The surface this antibody covers is mostly helical, a patch where exposed leucines sit among charged side chains. It belongs to an Actinomycetota protein containing an anti-sigma-28 factor FlgM C-terminal domain. All structures and binding outcomes here come from computation, not measurement.

Target: MTSGNIQMGPDPDQVRDALKAALRDDPSLLERRSEQVAAELASGDYLQEEPDPVLVGEMLGALEQEEPGSEPGEETEEASPT

Starting antibody Fv: VH: EVQLVESGGGVVQPGGSLRLSCVASGFTLDNVIMNWVRQAPGKGLEWVAFVTRIGDQKYYAESVRGRFTISRDDSKNTVFLQMDSLRPEDTAIYYCAKTTPLWVPDFSPDDYAHWGQGTLVTVSS VL: QSALTQPASVSGSPGQSITISCTGTSSDLDDKSAVSWYRQHPGEAPKAIIFDVSERPSGISNRFSGSKFGNTASLTISGLQAEDEADYYCAALSKSGTILFGGGTKVTVL

A model of the two together, with the target as the first chain:
């Protein structure tokens, strides 16, 4: 088979990782429509192509199911008891 | 029917602490942004903090950073605001409010935002 | 000090149209910002009347409309009625993750 010349769009893992980076840089994306978020992932160079907005919405929902990120200011408790 | 009910307000001296609660009904805390917004007597609205599980979880206004902590307990469908080192300028009605992000599947205009009726915090010497 | 600038007051007679402006810096409110508007009657909690610049929740009259150009959002109330007498606030989520409110506009129906 000659080809891999079919251009594949960003897969779910790529979209989720791009969303994490974009939301860290610009939390205002939290309140925008999936179409706008998808456009920002491409125009902000988090992805090389604009992803399907439906996939963006699905991956934003998947982020809801992840453990919370670290809060600023938590790192000073290196001496936590065990 | 969506409802948000705040409690825990009261009178406290400067330097004291209070813990506000906001009990939600008619929705779960999934895919929402939960806010505390305050309004000093005769003044405008001032955002205090929000919590969500989408992306970074917690954000604070500079005026309260380091003194206030927002948290949520999904098993009780409740959001909290722990207020420490209270100052007279923290005197306000504290509202709990939710917004629903526009990217949520099956978003409904009726679900964009809901507010509680507020709980009064008075910090007075 | 509010980060979004609104006029302190606007007045109009019944049946007229009024417009309330809301202006921020580019970092606080730009051409991509989702802007919301809240109405607050005396002694009541705020209520959303516009979201995403121009959308209305169910139950909000089509007399309320929203728009945005550059760094300025606008709320227009047409066919002004006595019940429109209230305080109005614009809001936006900033790029730094803070929610900004305007200082509020008191609308008076003459």
């Amino acid at each position: 088979m000659t080809s891999g010349n079919i251009q594949m769009g960003p897969d779910p893992d790529q979209v989720r990782d791009a969303l994490k980076a974009a939301l860290r840089d610009d939390p205002s994306l939290l309140e925008r429509r999936s179409e706008q978020v998808a456009a920002e992932l491409a125009s902000g160079d988090y992805l090389q192509e604009e992803p399907d907005p439906v996939l963006v919405g699905e991956m934003l929902g998947a982020l809801e199911q992840e453990e919370p990120g670290s809060e600023p200011g938590e790192e000073t408790e290196e001496a936590s008891p065990t | 029917e969506v409802q948000l009910v705040e409690s825990g307000g009261g009178v406290v001296q400067p330097g004291g602490s209070l813990r506000l609660s906001c009990v939600a009904s008619g929705f779960t805390l999934d895919n929402v942004i939960m806010n505390w917004v305050r309004q000093a007597p005769g003044k405008g609205l001032e955002w205090v903090a929000f919590v969500t599980r989408i992306g970074d979880q917690k954000y604070y206004a500079e005026s309260v950073r380091g003194r206030f902590t927002i948290s949520r307990d999904d098993s009780k469908n409740t959001v909290f605001l722990q207020m420490d080192s209270l100052r007279p300028e923290d005197t306000a009605i504290y509202y709990c409010a939710k917004t629903t992000p526009l990217w949520v599947p099956d978003f409904s205009p009726d679900d964009y935002a809901h507010w509680g009726q507020g709980t009064l915090v008075t910090v007075s010497s | 000090q509010s980060a979004l600038t609104q006029p302190a007051s606007v007045s109009g007679s019944p049946g007229q149209s009024i417009t309330i402006s809301c202006t921020g810096t580019s970092s606080d409110l730009d051409d991509k910002s989702a802007v919301s508007w809240y109405r607050q009657h005396p002694g009541e909690a705020p209520k959303a009347i516009i979201f995403d610049v121009s959308e209305r929740p169910s139950g909000i009259s089509n007399r309320f409309s929203g728009s945005k150009f550059g760094n300025t959002a606008s709320l227009t109330i047409s066919g002004l009625q006595a019940e429109d007498e209230a305080d109005y606030y614009c809001a936006a989520l900033s790029k730094s993750g803070t929610i900004l409110f305007g200082g509020g506009t008191k609308v008076t129906v003459l």

Binder residues are marked HC (heavy chain) or LC (light chain), and unmarked residues are the target's. Numbering runs sequentially along each chain. Each step mutates the current lead, initially the starting design.

Problem: Is the variant with HC W103S, LC A34R and LC G97M predicted to be the better binder?

Solution: No, it is predicted to be far worse. In the lead, HC W103 in CDR-H3 lies against S34 and L60 and hydrogen-bonds to the L30 backbone, LC A34 rests on E31, and LC G97 grazes P27. The variant has no reliable pose. Serine cannot fill the space of an indole ring, a plausible cause, though both LC mutations also add bulk at the interface.

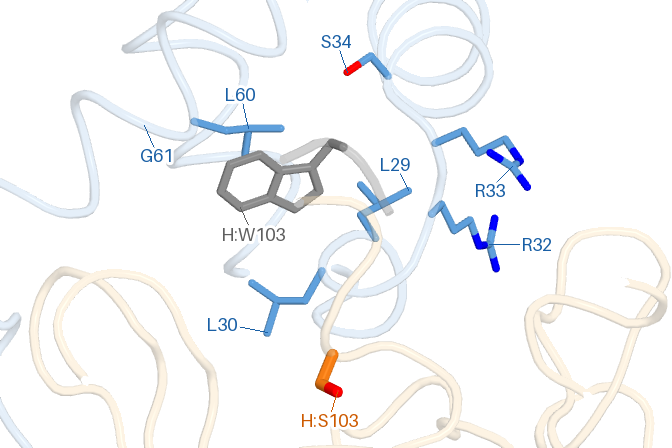
HC W103S near L30, S34 and L60, overlaid on the earlier pose, with the old side chain gray, the new one orange and target residues blue. Throughout, dashed lines are the polar contacts of just the one model drawn; some don't hold up in repeat predictions, and the text doesn't count them.

Problem: Do HC T99I and HC P101F leave predicted binding better or worse than the current lead's?

Solution: Much worse. In CDR-H3, HC T99 has no lasting target contact and HC P101 only brushes L30, yet the variant cannot be placed with confidence. So little contact is at stake that it does not explain the result.

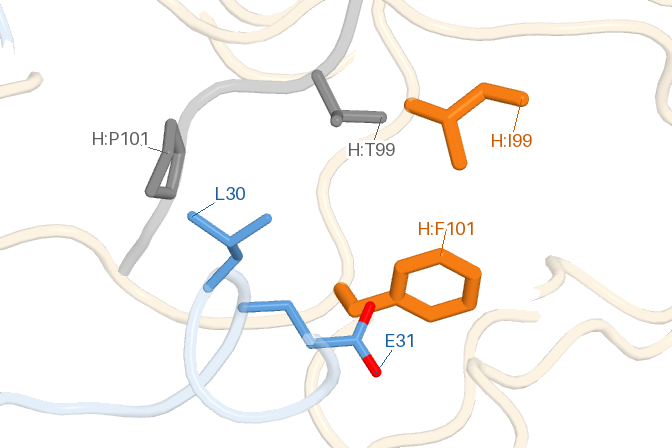
HC P101F and HC T99I near L30 and E31, overlaid on the earlier pose.

Problem: Tighter or looser binding after HC R53V and HC P101W?

Solution: Far looser, by prediction, with no dependable pose. HC R53 in CDR-H2 leans on E64 and hydrogen-bonds to its backbone. Valine has neither the reach nor a side-chain donor for that role, and tryptophan may be awkward beside L30. Either could be responsible.

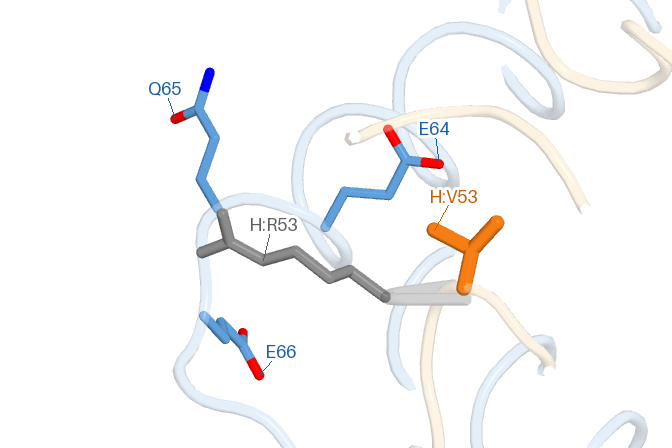
HC R53V with target E64, Q65 and E66.

Problem: The claim is that HC W103Q with LC K32D improves on the current lead. Agree or disagree?

Solution: Disagree; predicted binding is much worse, and the pose is uncertain. Glutamine gives up the broad ring that covers S34 and L60. In CDR-L1, LC K32 forms a salt bridge with E40 and a backbone hydrogen bond with R32, so aspartate there would probably turn attraction to E40 into repulsion.

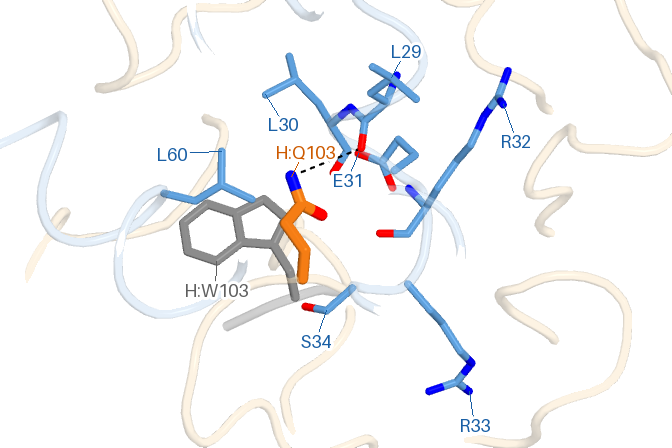
HC W103Q with target L30, S34 and L60.

Problem: Is the variant with HC T52A, HC Q57M and LC E55K predicted to bind better?

Solution: No, it is predicted to be comparable, and the lead stays. In CDR-H2, HC A52 grazes L30 much as threonine does, while HC M57 gains packing on P27 and L30. However, HC I54 loses its hold on L30, and LC K55 puts a positive charge near R33 where a negative one sat. Gains and losses may cancel.

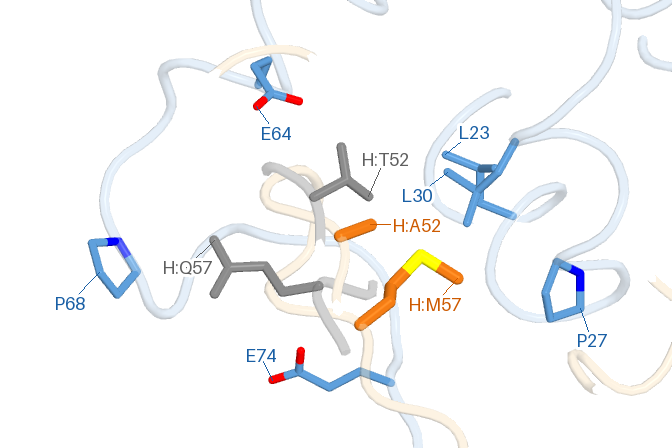
HC Q57M and HC T52A with target L23, P27, L30 and E64.

Problem: Do HC N31G, HC T100R and HC P101Y make predicted binding better or worse?

Solution: Far worse, with no trustworthy pose. In the lead, HC N31 in CDR-H1 makes a backbone hydrogen bond with E64, HC T100 has no regular partner, and HC P101 skims L30. Glycine could loosen CDR-H1, or the two large residues could disturb CDR-H3; this step cannot separate them.

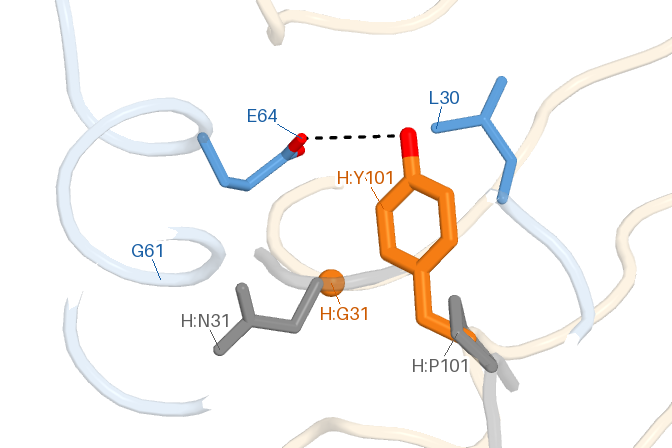
HC P101Y and HC N31G with target L30, G61 and E64.

Problem: Tighter or looser after HC D30E, LC D52P and LC L93I?

Solution: Much looser in the prediction, which settles on no clear pose. HC D30E keeps a negative charge that sits near E64 in the lead. Proline cannot reproduce the salt bridge from LC D52 to R33. LC L93 in CDR-L3 fits against P27, S28 and E31, where isoleucine's earlier branch may sit less well.

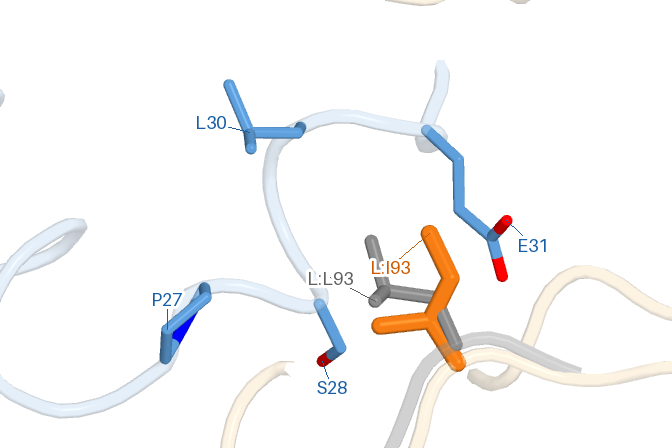
LC L93I near P27, S28 and E31, overlaid on the earlier pose.

Problem: The claim is that HC R53K, HC G55L and LC S94T together beat the current lead. Agree or disagree?

Solution: Agree; the variant is predicted to bind better and becomes the lead. HC G55 only skims L23 and L63, whereas leucine settles against K20 and L23, and HC Q57 gains a hydrogen bond to the L23 backbone. HC K53 still lies on E64, without arginine's hydrogen bond, and LC T94 grazes S28 as serine does. The added nonpolar contact may outweigh the packing that HC I54 loses on L30 and LC A34 on E31.

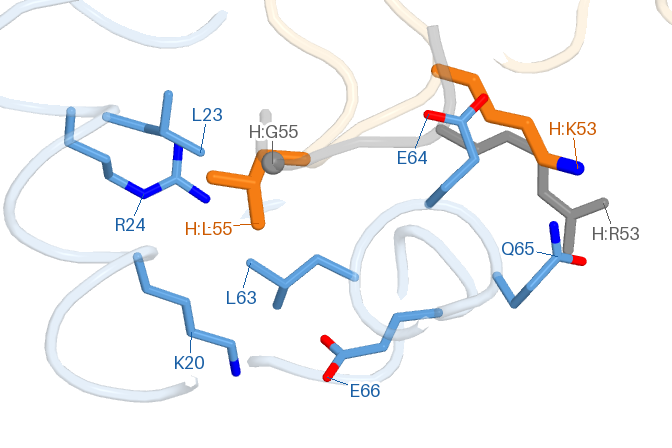
HC R53K and HC G55L with target K20, L23, L63 and E64.

Problem: Is the variant with HC T99K and LC S96V predicted to be the better binder?

Solution: Yes, it is predicted to be better, and both mutations carry forward. HC T99 hardly reaches E31 in the current lead, but the longer, positive lysine forms a salt bridge with it. LC V96 brushes P27 just as serine does, so the charge pair is the likelier explanation.

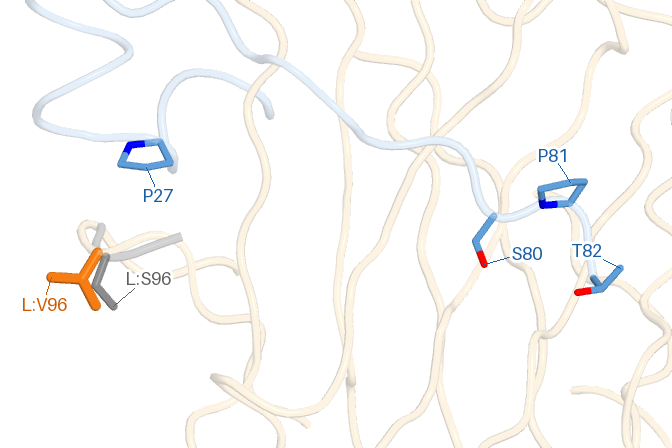
LC S96V with target P27.

Problem: Do HC N31I, HC I33G and HC I54M leave predicted binding better or worse?

Solution: Far worse. HC I31 loses asparagine's packing and backbone hydrogen bond with E64, and HC G33 gives up a light touch on L30. HC I54 by now nestles among L23, L60, L63 and E64; methionine trades L23 for L30 and adds a backbone hydrogen bond with E64. HC T52 also leaves L30, and HC Q57 loses its bond to L23. These scattered losses probably add up.

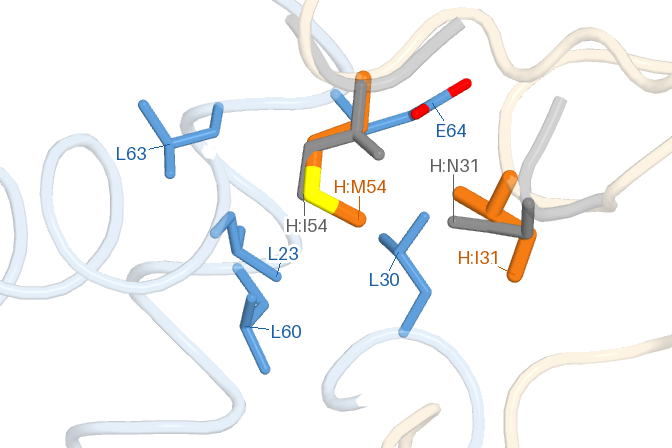
HC I54M and HC N31I with target L23, L30, L60, L63 and E64.

Problem: Tighter or looser after HC F50L, HC L55G and LC S33P?

Solution: Much looser, as modelled, and the pose shifts. HC L50 loses phenylalanine's contact with L30, HC G55 has no side chain to cover K20 and L23, and LC P33 drops a faint contact with R32. HC I54 moves from L23 and L60 toward L30. Shrinking two hydrophobic side chains probably leaves this patch poorly covered.

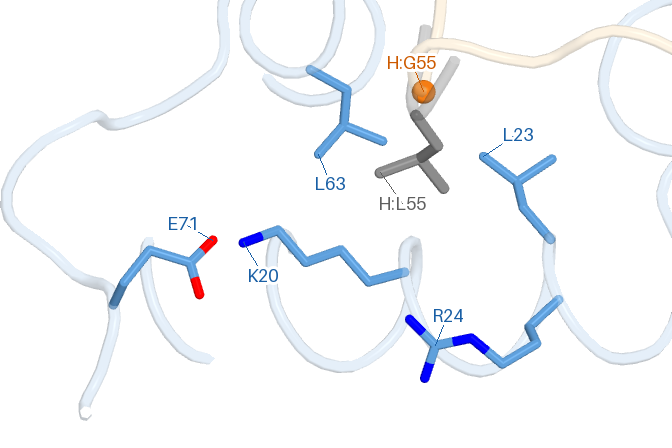
HC L55G with target K20, L23 and L63.

Problem: The claim is that HC I54Y with LC K95L binds better than the current lead. Agree or disagree?

Solution: Disagree; it is predicted to be far worse. Tyrosine keeps L23, L63 and E64 but misses L60, while HC T52 comes off L30 and HC L55 off L23. LC L95 removes a like-charge pairing with R32 but also lysine's salt bridge with D26, and only skims that loop. The lost bridge and an ill-fitting ring may both contribute.

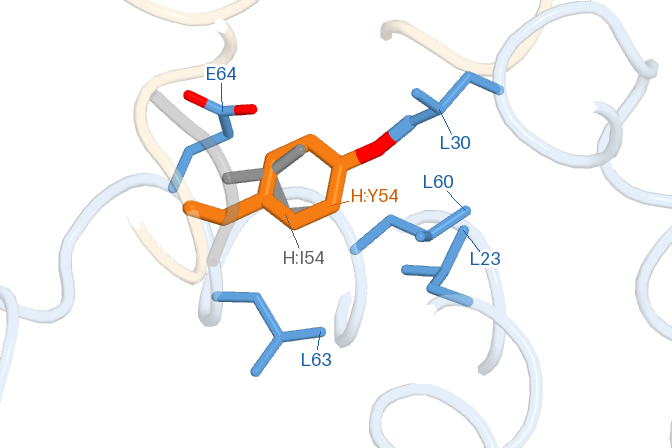
HC I54Y with target L23, L60, L63 and E64.

Problem: Is the variant with HC I54H and LC D52G predicted to bind better?

Solution: No, it is predicted to be much worse. Histidine holds L63 and E64 but lets go of L23 and L60, and the HC Q57 hydrogen bond to L23 disappears. In CDR-L2, glycine removes the salt bridge to R33. A polar ring may suit these leucines poorly, though the lost charge could matter as much.

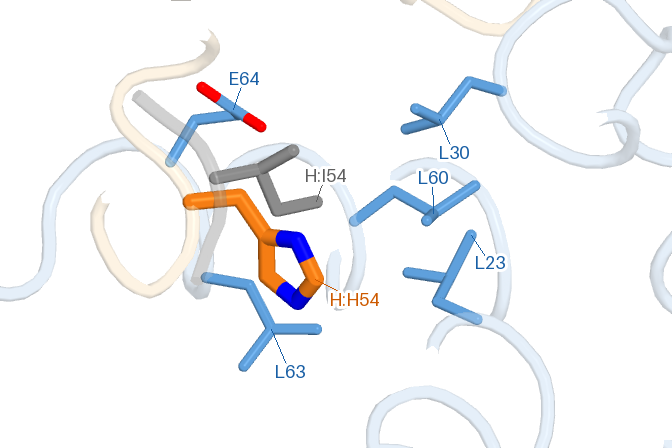
HC I54H with target L23, L60, L63 and E64.

Problem: Do HC D56N, HC K99R and LC G97E make predicted binding better or worse?

Solution: Far worse. HC R99 keeps the salt bridge with E31, HC 56 has no consistent contact either way, and LC E97 loses only a brush with P27, so the mutated sites explain little. Elsewhere, HC F50 slides from L30 to P27, HC I54 leaves L23 and LC K32 loses its hydrogen bond with R32. The cost may be indirect.

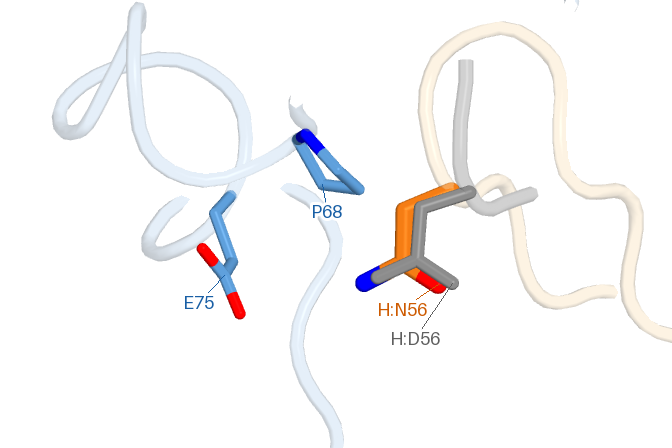
HC D56N with target P68 and E75.

Problem: Tighter or looser after HC T100K, HC P101F and LC V96S?

Solution: Tighter, by prediction, and this variant becomes the lead. HC F101 presses on L30, which proline only grazes. HC W103 gains packing on L23 and L30 and a backbone hydrogen bond with S34, although HC I54 releases L23 and L60. HC K100 finds no steady partner, and the restored LC S96 still brushes P27. Fuller burial of L30 is a plausible reason, but HC P101F fared badly alongside HC T99I, so any benefit seems to depend on its neighbours.

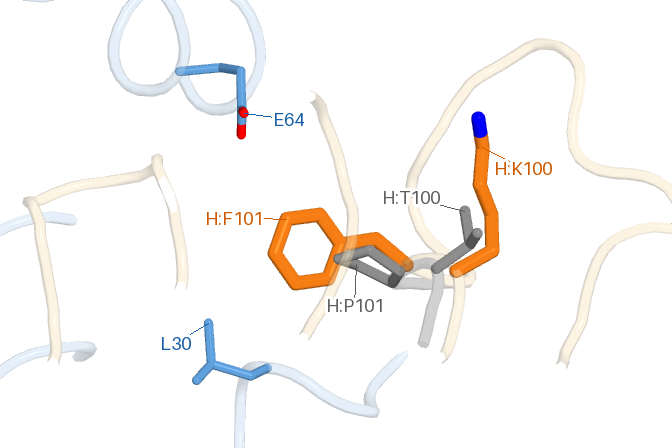
HC P101F and HC T100K with target L30 and E64.

This last lead is the best design overall, with a confidently modelled interface and far better predicted binding than the start. It carries HC R53K, G55L, T99K, T100K and P101F, plus LC S94T.

Final sequence: VH: EVQLVESGGGVVQPGGSLRLSCVASGFTLDNVIMNWVRQAPGKGLEWVAFVTKILDQKYYAESVRGRFTISRDDSKNTVFLQMDSLRPEDTAIYYCAKKKFLWVPDFSPDDYAHWGQGTLVTVSS VL: QSALTQPASVSGSPGQSITISCTGTSSDLDDKSAVSWYRQHPGEAPKAIIFDVSERPSGISNRFSGSKFGNTASLTISGLQAEDEADYYCAALTKSGTILFGGGTKVTVL

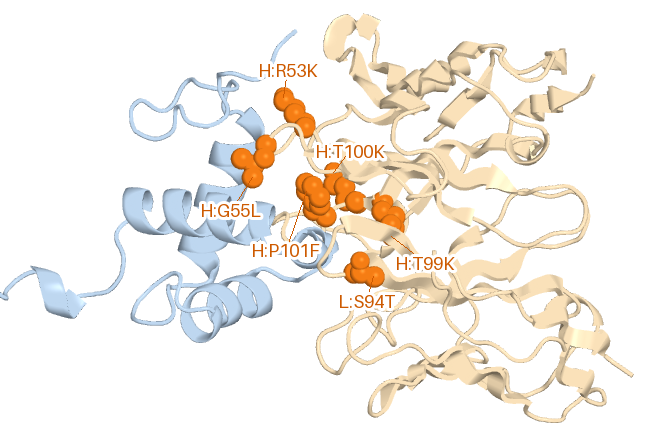
The final complex, with the target pale blue, the binder pale orange and side chains that differ from the start as orange spheres.

The predictions favor a binder that covers the target's leucines with hydrophobic side chains. HC F50 and HC F101 meet L30, HC W103 spans L23, L30, S34 and L60, HC I54 meets L63, and HC L55 covers K20 and L23. Nearby, HC Y59 and LC L93 rest on P27, while HC N31 and HC K53 hold E64.

Around that core, they favor complementary charges: lysines at HC 99 for E31, LC 32 for E40 and LC 95 for D26, and aspartate at LC 52 for R33.

They argue against shrinking HC F50, HC L55 or HC W103, replacing HC I54, or breaking those salt bridges. Aromatics at HC 101 call for care, since only phenylalanine, in one setting, accompanies a predicted gain. Because every step combines mutations, these preferences remain inferences about any single position.